# Shaping a helical minibinder against a DUF2383 protein

A tyrosine stood out as the only aromatic residue in a mostly helical patch of methionine, leucine, lysine and other side chains. The patch belonged to the target, a DUF2383 domain-containing protein from Flavobacteriales.

Target sequence: MDRIKNVFDKIGSLIPGYKGYAERDGRRNCDKILRDSISAQLSESEKNIYSQMKEALKIKDKSKMNELEEVRKETNTFLSKVKFAPYGATGFFSDNQIKEDELFSIYQYDFDLAESVKRFFELSTSDDLVATKNQLKNCTEILLKRNNYINEFK

Starting minibinder, 64 residues: SEEIDKEIKAYEEFIEFFERIISEDAGNDIENIVELKELMREAIEELRKEIRELKRKRGGDDDD

The predicted pose of the binder on its target:
């Protein structure tokens, strides 16, 4: 079934060096490559938020500064969650083989996460701070689901 | 005069907000936050100058 290759190829177009989880020896490295790529894009998003804060300071816009500070804090919190891999004992990294349905599931989580962070990055240059905050919540929910999937893997 | 007092209070609240951000995460300075904190310090200085000028407009014999 080509659905696995299709989602894997989509991830590869977003994340250079993403080799997938089919082979056990590369799984921790693939997870790290994903998290590092997401972290890098979040760091660029932080720069966009800081740039907006600098502009708000110049025009003394307190309301916008308050909104931007909220986004900054939440982005920094999310970045820490991405950098810290919260896996306990899990079969995902010590399993002999991941089944095709399981492989599709983790690839779908990785793609959804990468796409959601890319959209957050795009919103971080915009004036729409409500949409930016909502997208950050969406990113957080996807990361939580991904972390739970890996932690509960048998 | 009431409008001057309202403007002074708004500037004081901005100063408090910036001072809180500057004091948070001391020693945990990300490259961009260091520049932002310096801009906030400059803004605080400017706001304090503006408050002093507004107080002069209100009258030189007002007690703070």

All structures and outcomes here came from prediction, and no affinity was measured. Each mutant was compared with its parent, the best design up to that point.

## The binder's helices and connecting loop

F17V, in binder helix 1, left the modelled interface about as good as before. The starting design had no reliable placement on the target, whereas the mutant set Val17 against target Met65. That hydrophobic contact brought no clear advantage, and Phe17 stayed.

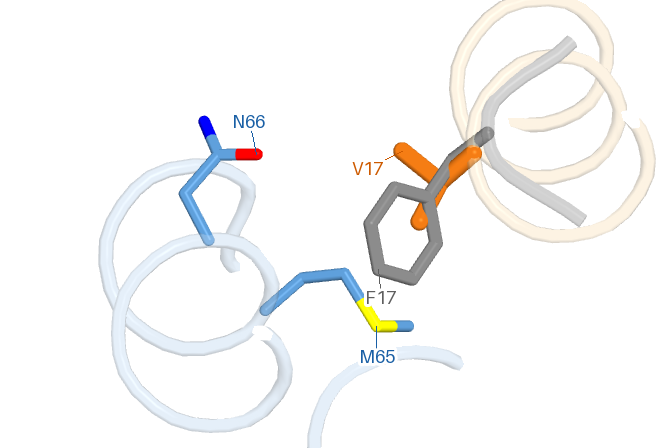
F17V near target Met65 and Asn66, with the old binder overlaid on the new pose, the old side chain gray, the new one orange and target residues blue. The close-ups each come from a single predicted structure, whose polar contacts are dashed; the text follows the consensus of the predictions, so the two can differ.

With N32K, in helix 2, the design was no more likely to bind, by the model. A neutral amide became a long, positive side chain, but the binder's placement remained uncertain.

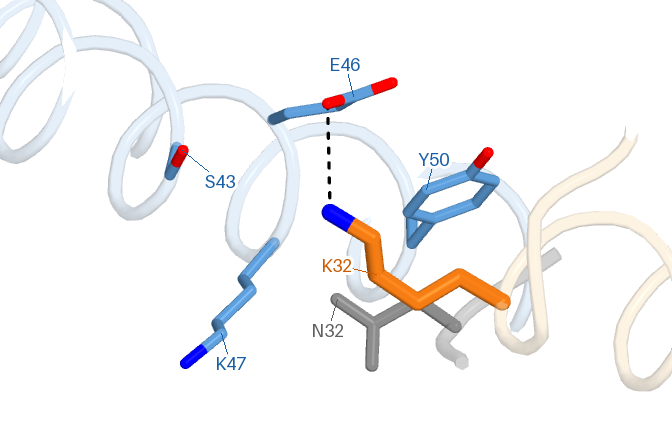
N32K with target Ser43, Glu46, Lys47 and Tyr50.

L39F, further along helix 2, scored level with the parent. The new aromatic ring only grazed target Tyr50, probably burying too little surface to matter.

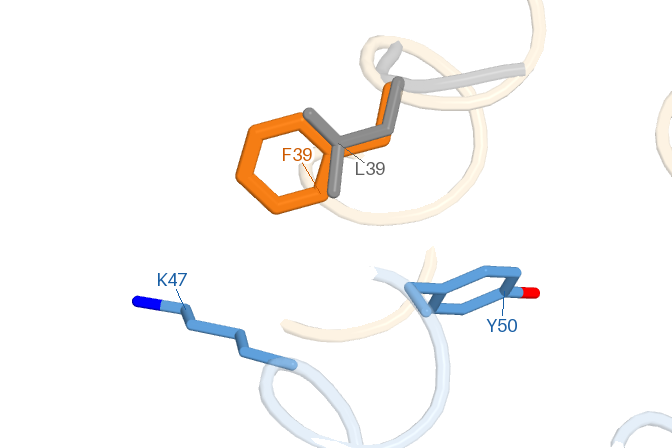
L39F near target Lys47 and Tyr50, with the old binder overlaid on the new pose.

N32L made no real difference to the score. A hydrophobic side chain here did no more than lysine had to settle the binder into a definite position.

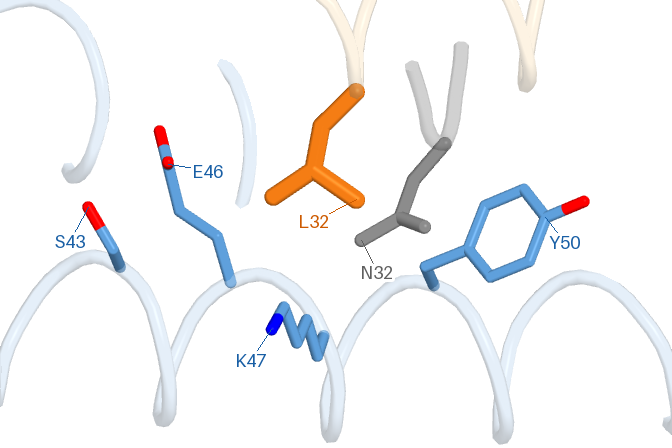
N32L with target Ser43, Glu46, Lys47 and Tyr50.

I30F, in the binder's loop, was neither superior nor inferior by the score. Exchanging a branched side chain for a ring gave no trustworthy pose from which to read contacts. The starting design remained the parent.

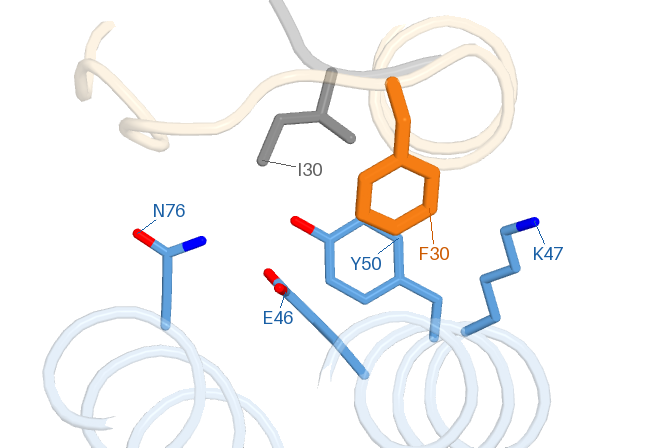
I30F with target Glu46, Lys47, Tyr50 and Asn76.

## Around target Tyr50 and Arg72

D25N/I33M improved the modelled interface greatly and became the parent. The binder now had a defined pose, in which Asn25 of helix 1 formed a hydrogen bond with target Arg72, while Met33 of helix 2 lay against target Tyr50 and Arg72.

Unbranched, flexible methionine may have fitted along the ring and the arginine's stalk better than isoleucine could. Asparagine also removed a negative charge near target Glu69, possibly easing repulsion. Because the substitutions arrived together, neither could be credited alone.

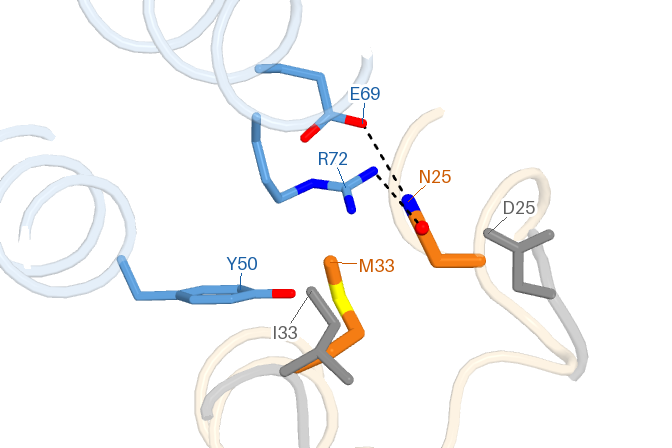
D25N/I33M with target Tyr50, Glu69 and Arg72.

L36S made the design far less likely to bind, by the model, and was dropped. In the parent, Leu36 of helix 2 rested on target Tyr50 and Met53. With small, polar serine there, the binder could no longer be placed reliably, suggesting that the leucine served as a hydrophobic anchor.

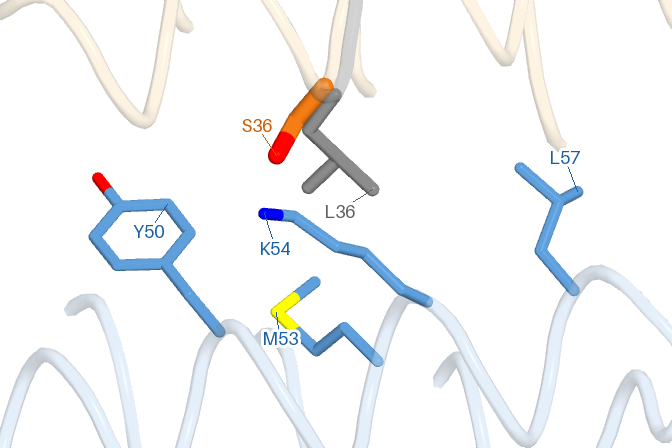
L36S overlaid on the parent's pose, with target Tyr50, Met53, Lys54 and Leu57.

The score hardly moved with I30V. The loop's Ile30 had touched target Tyr50, while valine, one carbon shorter, kept no consistent contact. This part of the packing around the tyrosine therefore seemed dispensable, although Ile30 was retained.

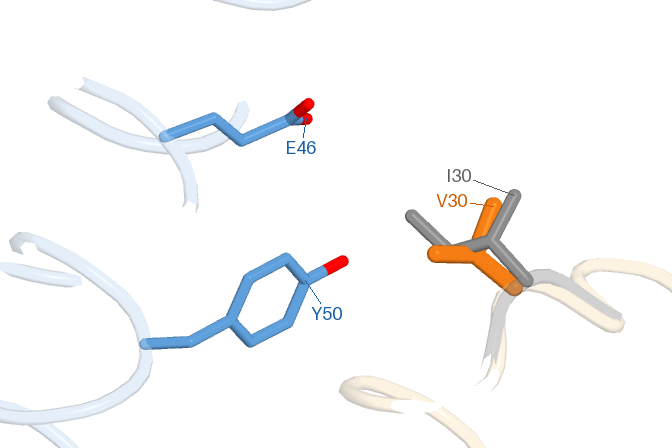
I30V with target Glu46 and Tyr50.

## Helix 1 and target Leu57

F18L was far superior by the score and was carried forward. Both phenylalanine and leucine at this helix 1 position contacted target Leu57. The differences lay elsewhere: binder Phe14 gained contact with target Met65, and binder Asn25 lost its hydrogen bond to target Arg72. The smaller side chain may have let the helix settle more comfortably on the hydrophobic patch, outweighing the lost bond.

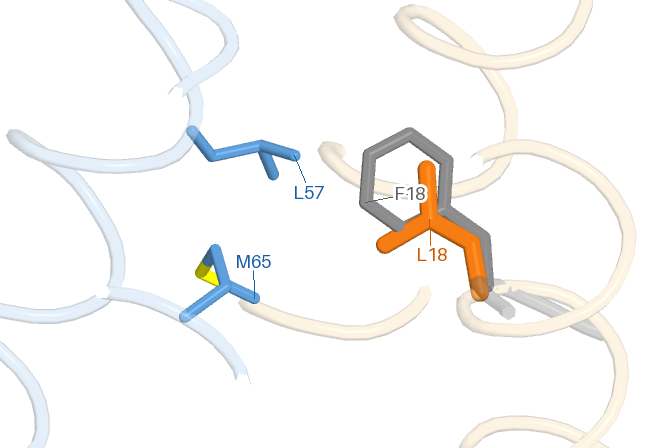
F18L with target Leu57 and Met65.

I4L left the design about as likely to bind, by the model, and was not kept. Near the beginning of helix 1, neither isomer made lasting contact with the target, so moving the branch point presumably had little to affect.

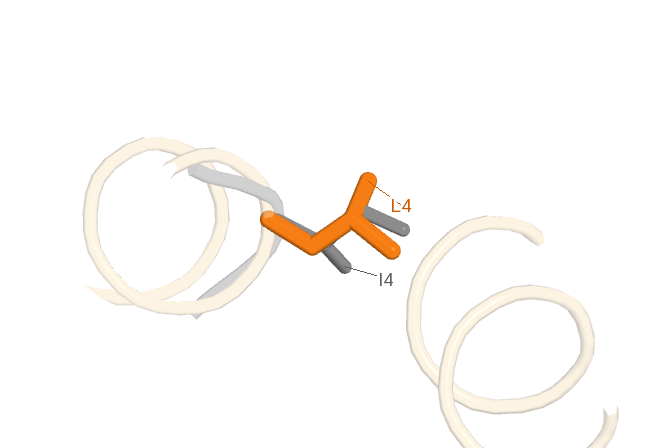
I4L, with no target residue near enough to be shown.

## Helix 2 beside target Tyr50, Met53 and Lys54

N32Q scored about the same as the parent, which kept Asn32. Both amides leaned on target Tyr50, and the longer glutamine also reached target Lys54 with a hydrogen bond. Exposed polar groups already bond with water, which may explain why the extra link earned nothing.

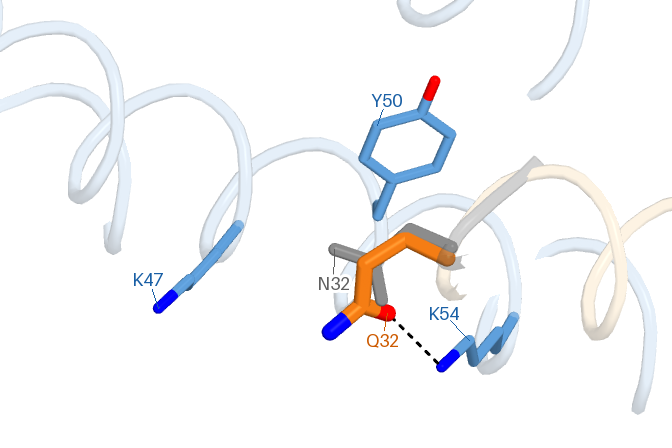
N32Q with target Lys47, Tyr50 and Lys54.

The modelled interface deteriorated sharply with L36G, so the leucine stayed. Glycine had no side chain to replace the packing against target Tyr50 and Met53, and its flexibility may also have weakened helix 2. Together with the serine mutant, this pointed to a need for nonpolar bulk at position 36.

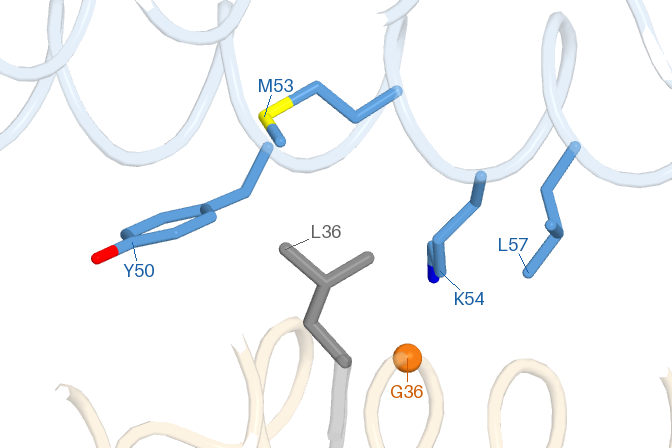
L36G with target Tyr50, Met53, Lys54 and Leu57.

## The outer surface and the lysine-lined rim

K6R had no appreciable effect on the score and was set aside. The substitution preserved a positive charge on helix 1, where neither side chain engaged the target consistently.

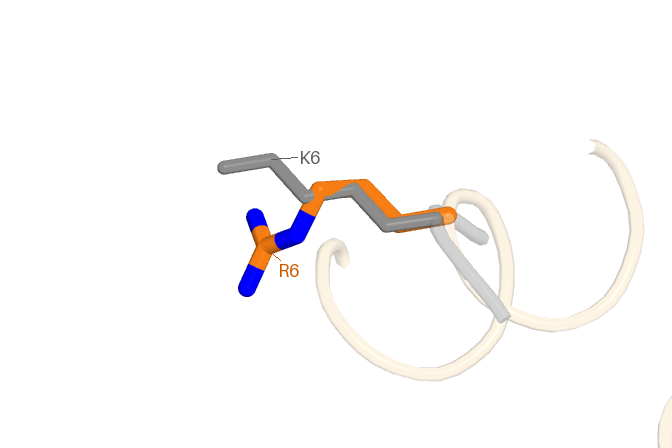
K6R, with no target residue close enough to appear.

E13W/N32K neither improved nor worsened the modelled interface. On helix 1, Glu13 had only brushed target Lys62, whereas Trp13 lay against it. On helix 2, Lys32 maintained the contact that asparagine had made with target Tyr50. Both positions may simply have been tolerant, though opposing effects could have cancelled. Neither substitution was carried forward.

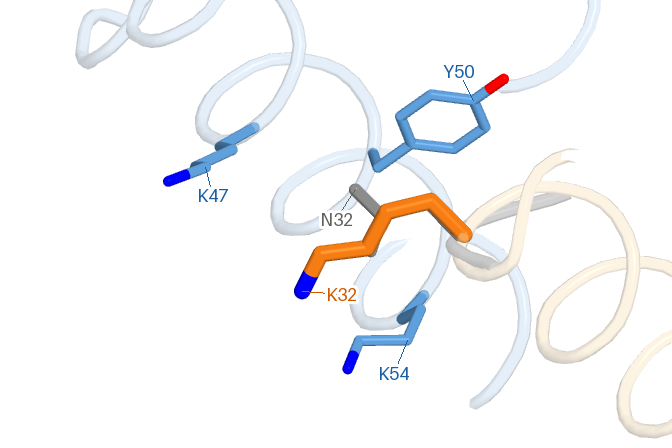
The N32K substitution with target Lys47, Tyr50 and Lys54.

## Around target Leu57 and Met65

L18Y was far inferior by the score and was discarded. Tyr18 still met target Leu57, and binder Asn25 regained its hydrogen bond to target Arg72. However, binder Phe14 came away from target Met65, while target Lys60 lost both its salt bridge with binder Glu46 and its packing with binder Leu47.

Phenylalanine and tyrosine had now both fared much worse than leucine here. A plausible reading was that a rigid aromatic ring shifted how the binder sat, with consequences reaching the other helix.

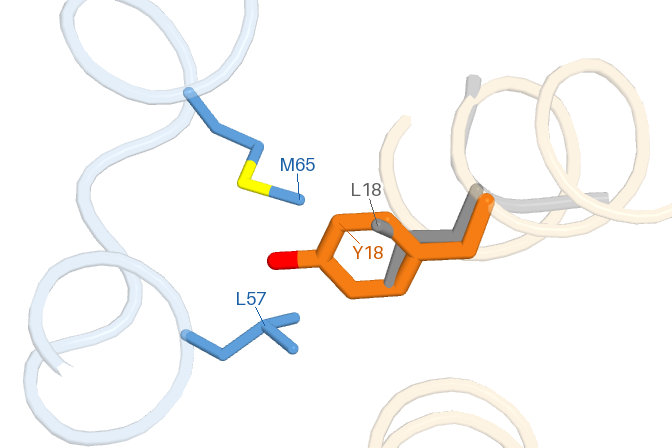
L18Y with target Leu57 and Met65.

F17V made the design more likely to bind, by the model, and was adopted. Val17 kept the phenylalanine's contacts with target Met65 and Asn66 and added target Lys62. Binder Tyr11 reached target Lys60, and binder Phe14 traded target Met65 for Leu57 and Asp61, although binder Glu46 lost its salt bridge to target Lys60.

The smaller side chain may have let helix 1 approach the target's loop. The same substitution had been neutral in the starting design, so its value apparently depended on the changes made in between.

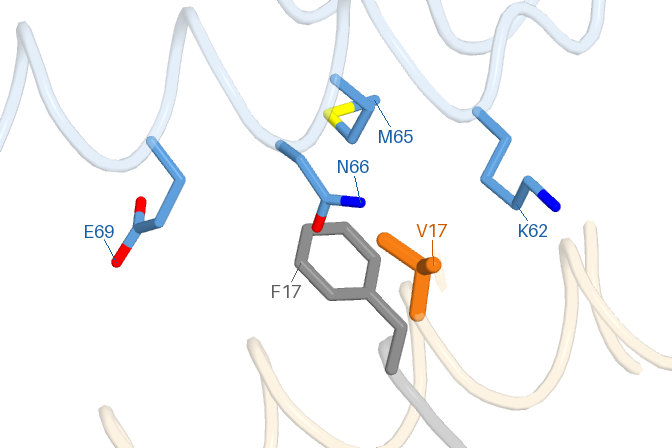
F17V with target Lys62, Met65, Asn66 and Glu69.

## The whole interface

The best design overall carried F17V/F18L/D25N/I33M. It was far superior to the start by the score, and its interface was predicted with confidence.

Final sequence: SEEIDKEIKAYEEFIEVLERIISENAGNDIENMVELKELMREAIEELRKEIRELKRKRGGDDDD

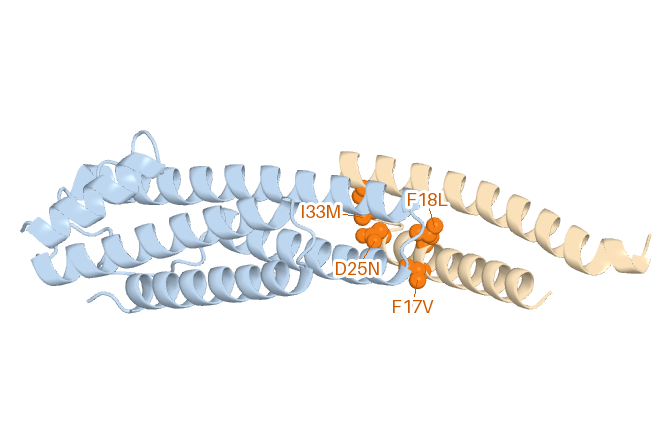
The whole final complex, with the target pale blue, the binder pale orange and the side chains changed by F17V/F18L/D25N/I33M as orange spheres.

The predictions favored a hydrophobic face spread across both binder helices. On helix 2, Leu36 covered target Tyr50 and Met53, Met33 met Tyr50 and Arg72, and Met40 and Ala43 lay against target Leu57. On helix 1, the modest aliphatic side chains of Val17 and Leu18 suited the surface around target Met65 and Leu57, while the rings of Tyr11 and Phe14 reached the target's loop.

Polar partners lined the edges. In the final model, binder Glu13 and Glu35 formed salt bridges with target Lys62 and Lys54, respectively, and binder Arg20 hydrogen-bonded to target Asn66. Binder Asn25 bonded to target Glu69 and Arg72, though the Arg72 link had come and gone between mutants.

For this target, the predictions favored keeping leucine at binder positions 18 and 36, retaining Asn25 and Met33 as a pair, and using valine at 17 once those were in place. Extra contacts at the rim brought no evident gain. The substitutions to avoid were an aromatic ring at position 18 and a very small residue, such as serine or glycine, at position 36.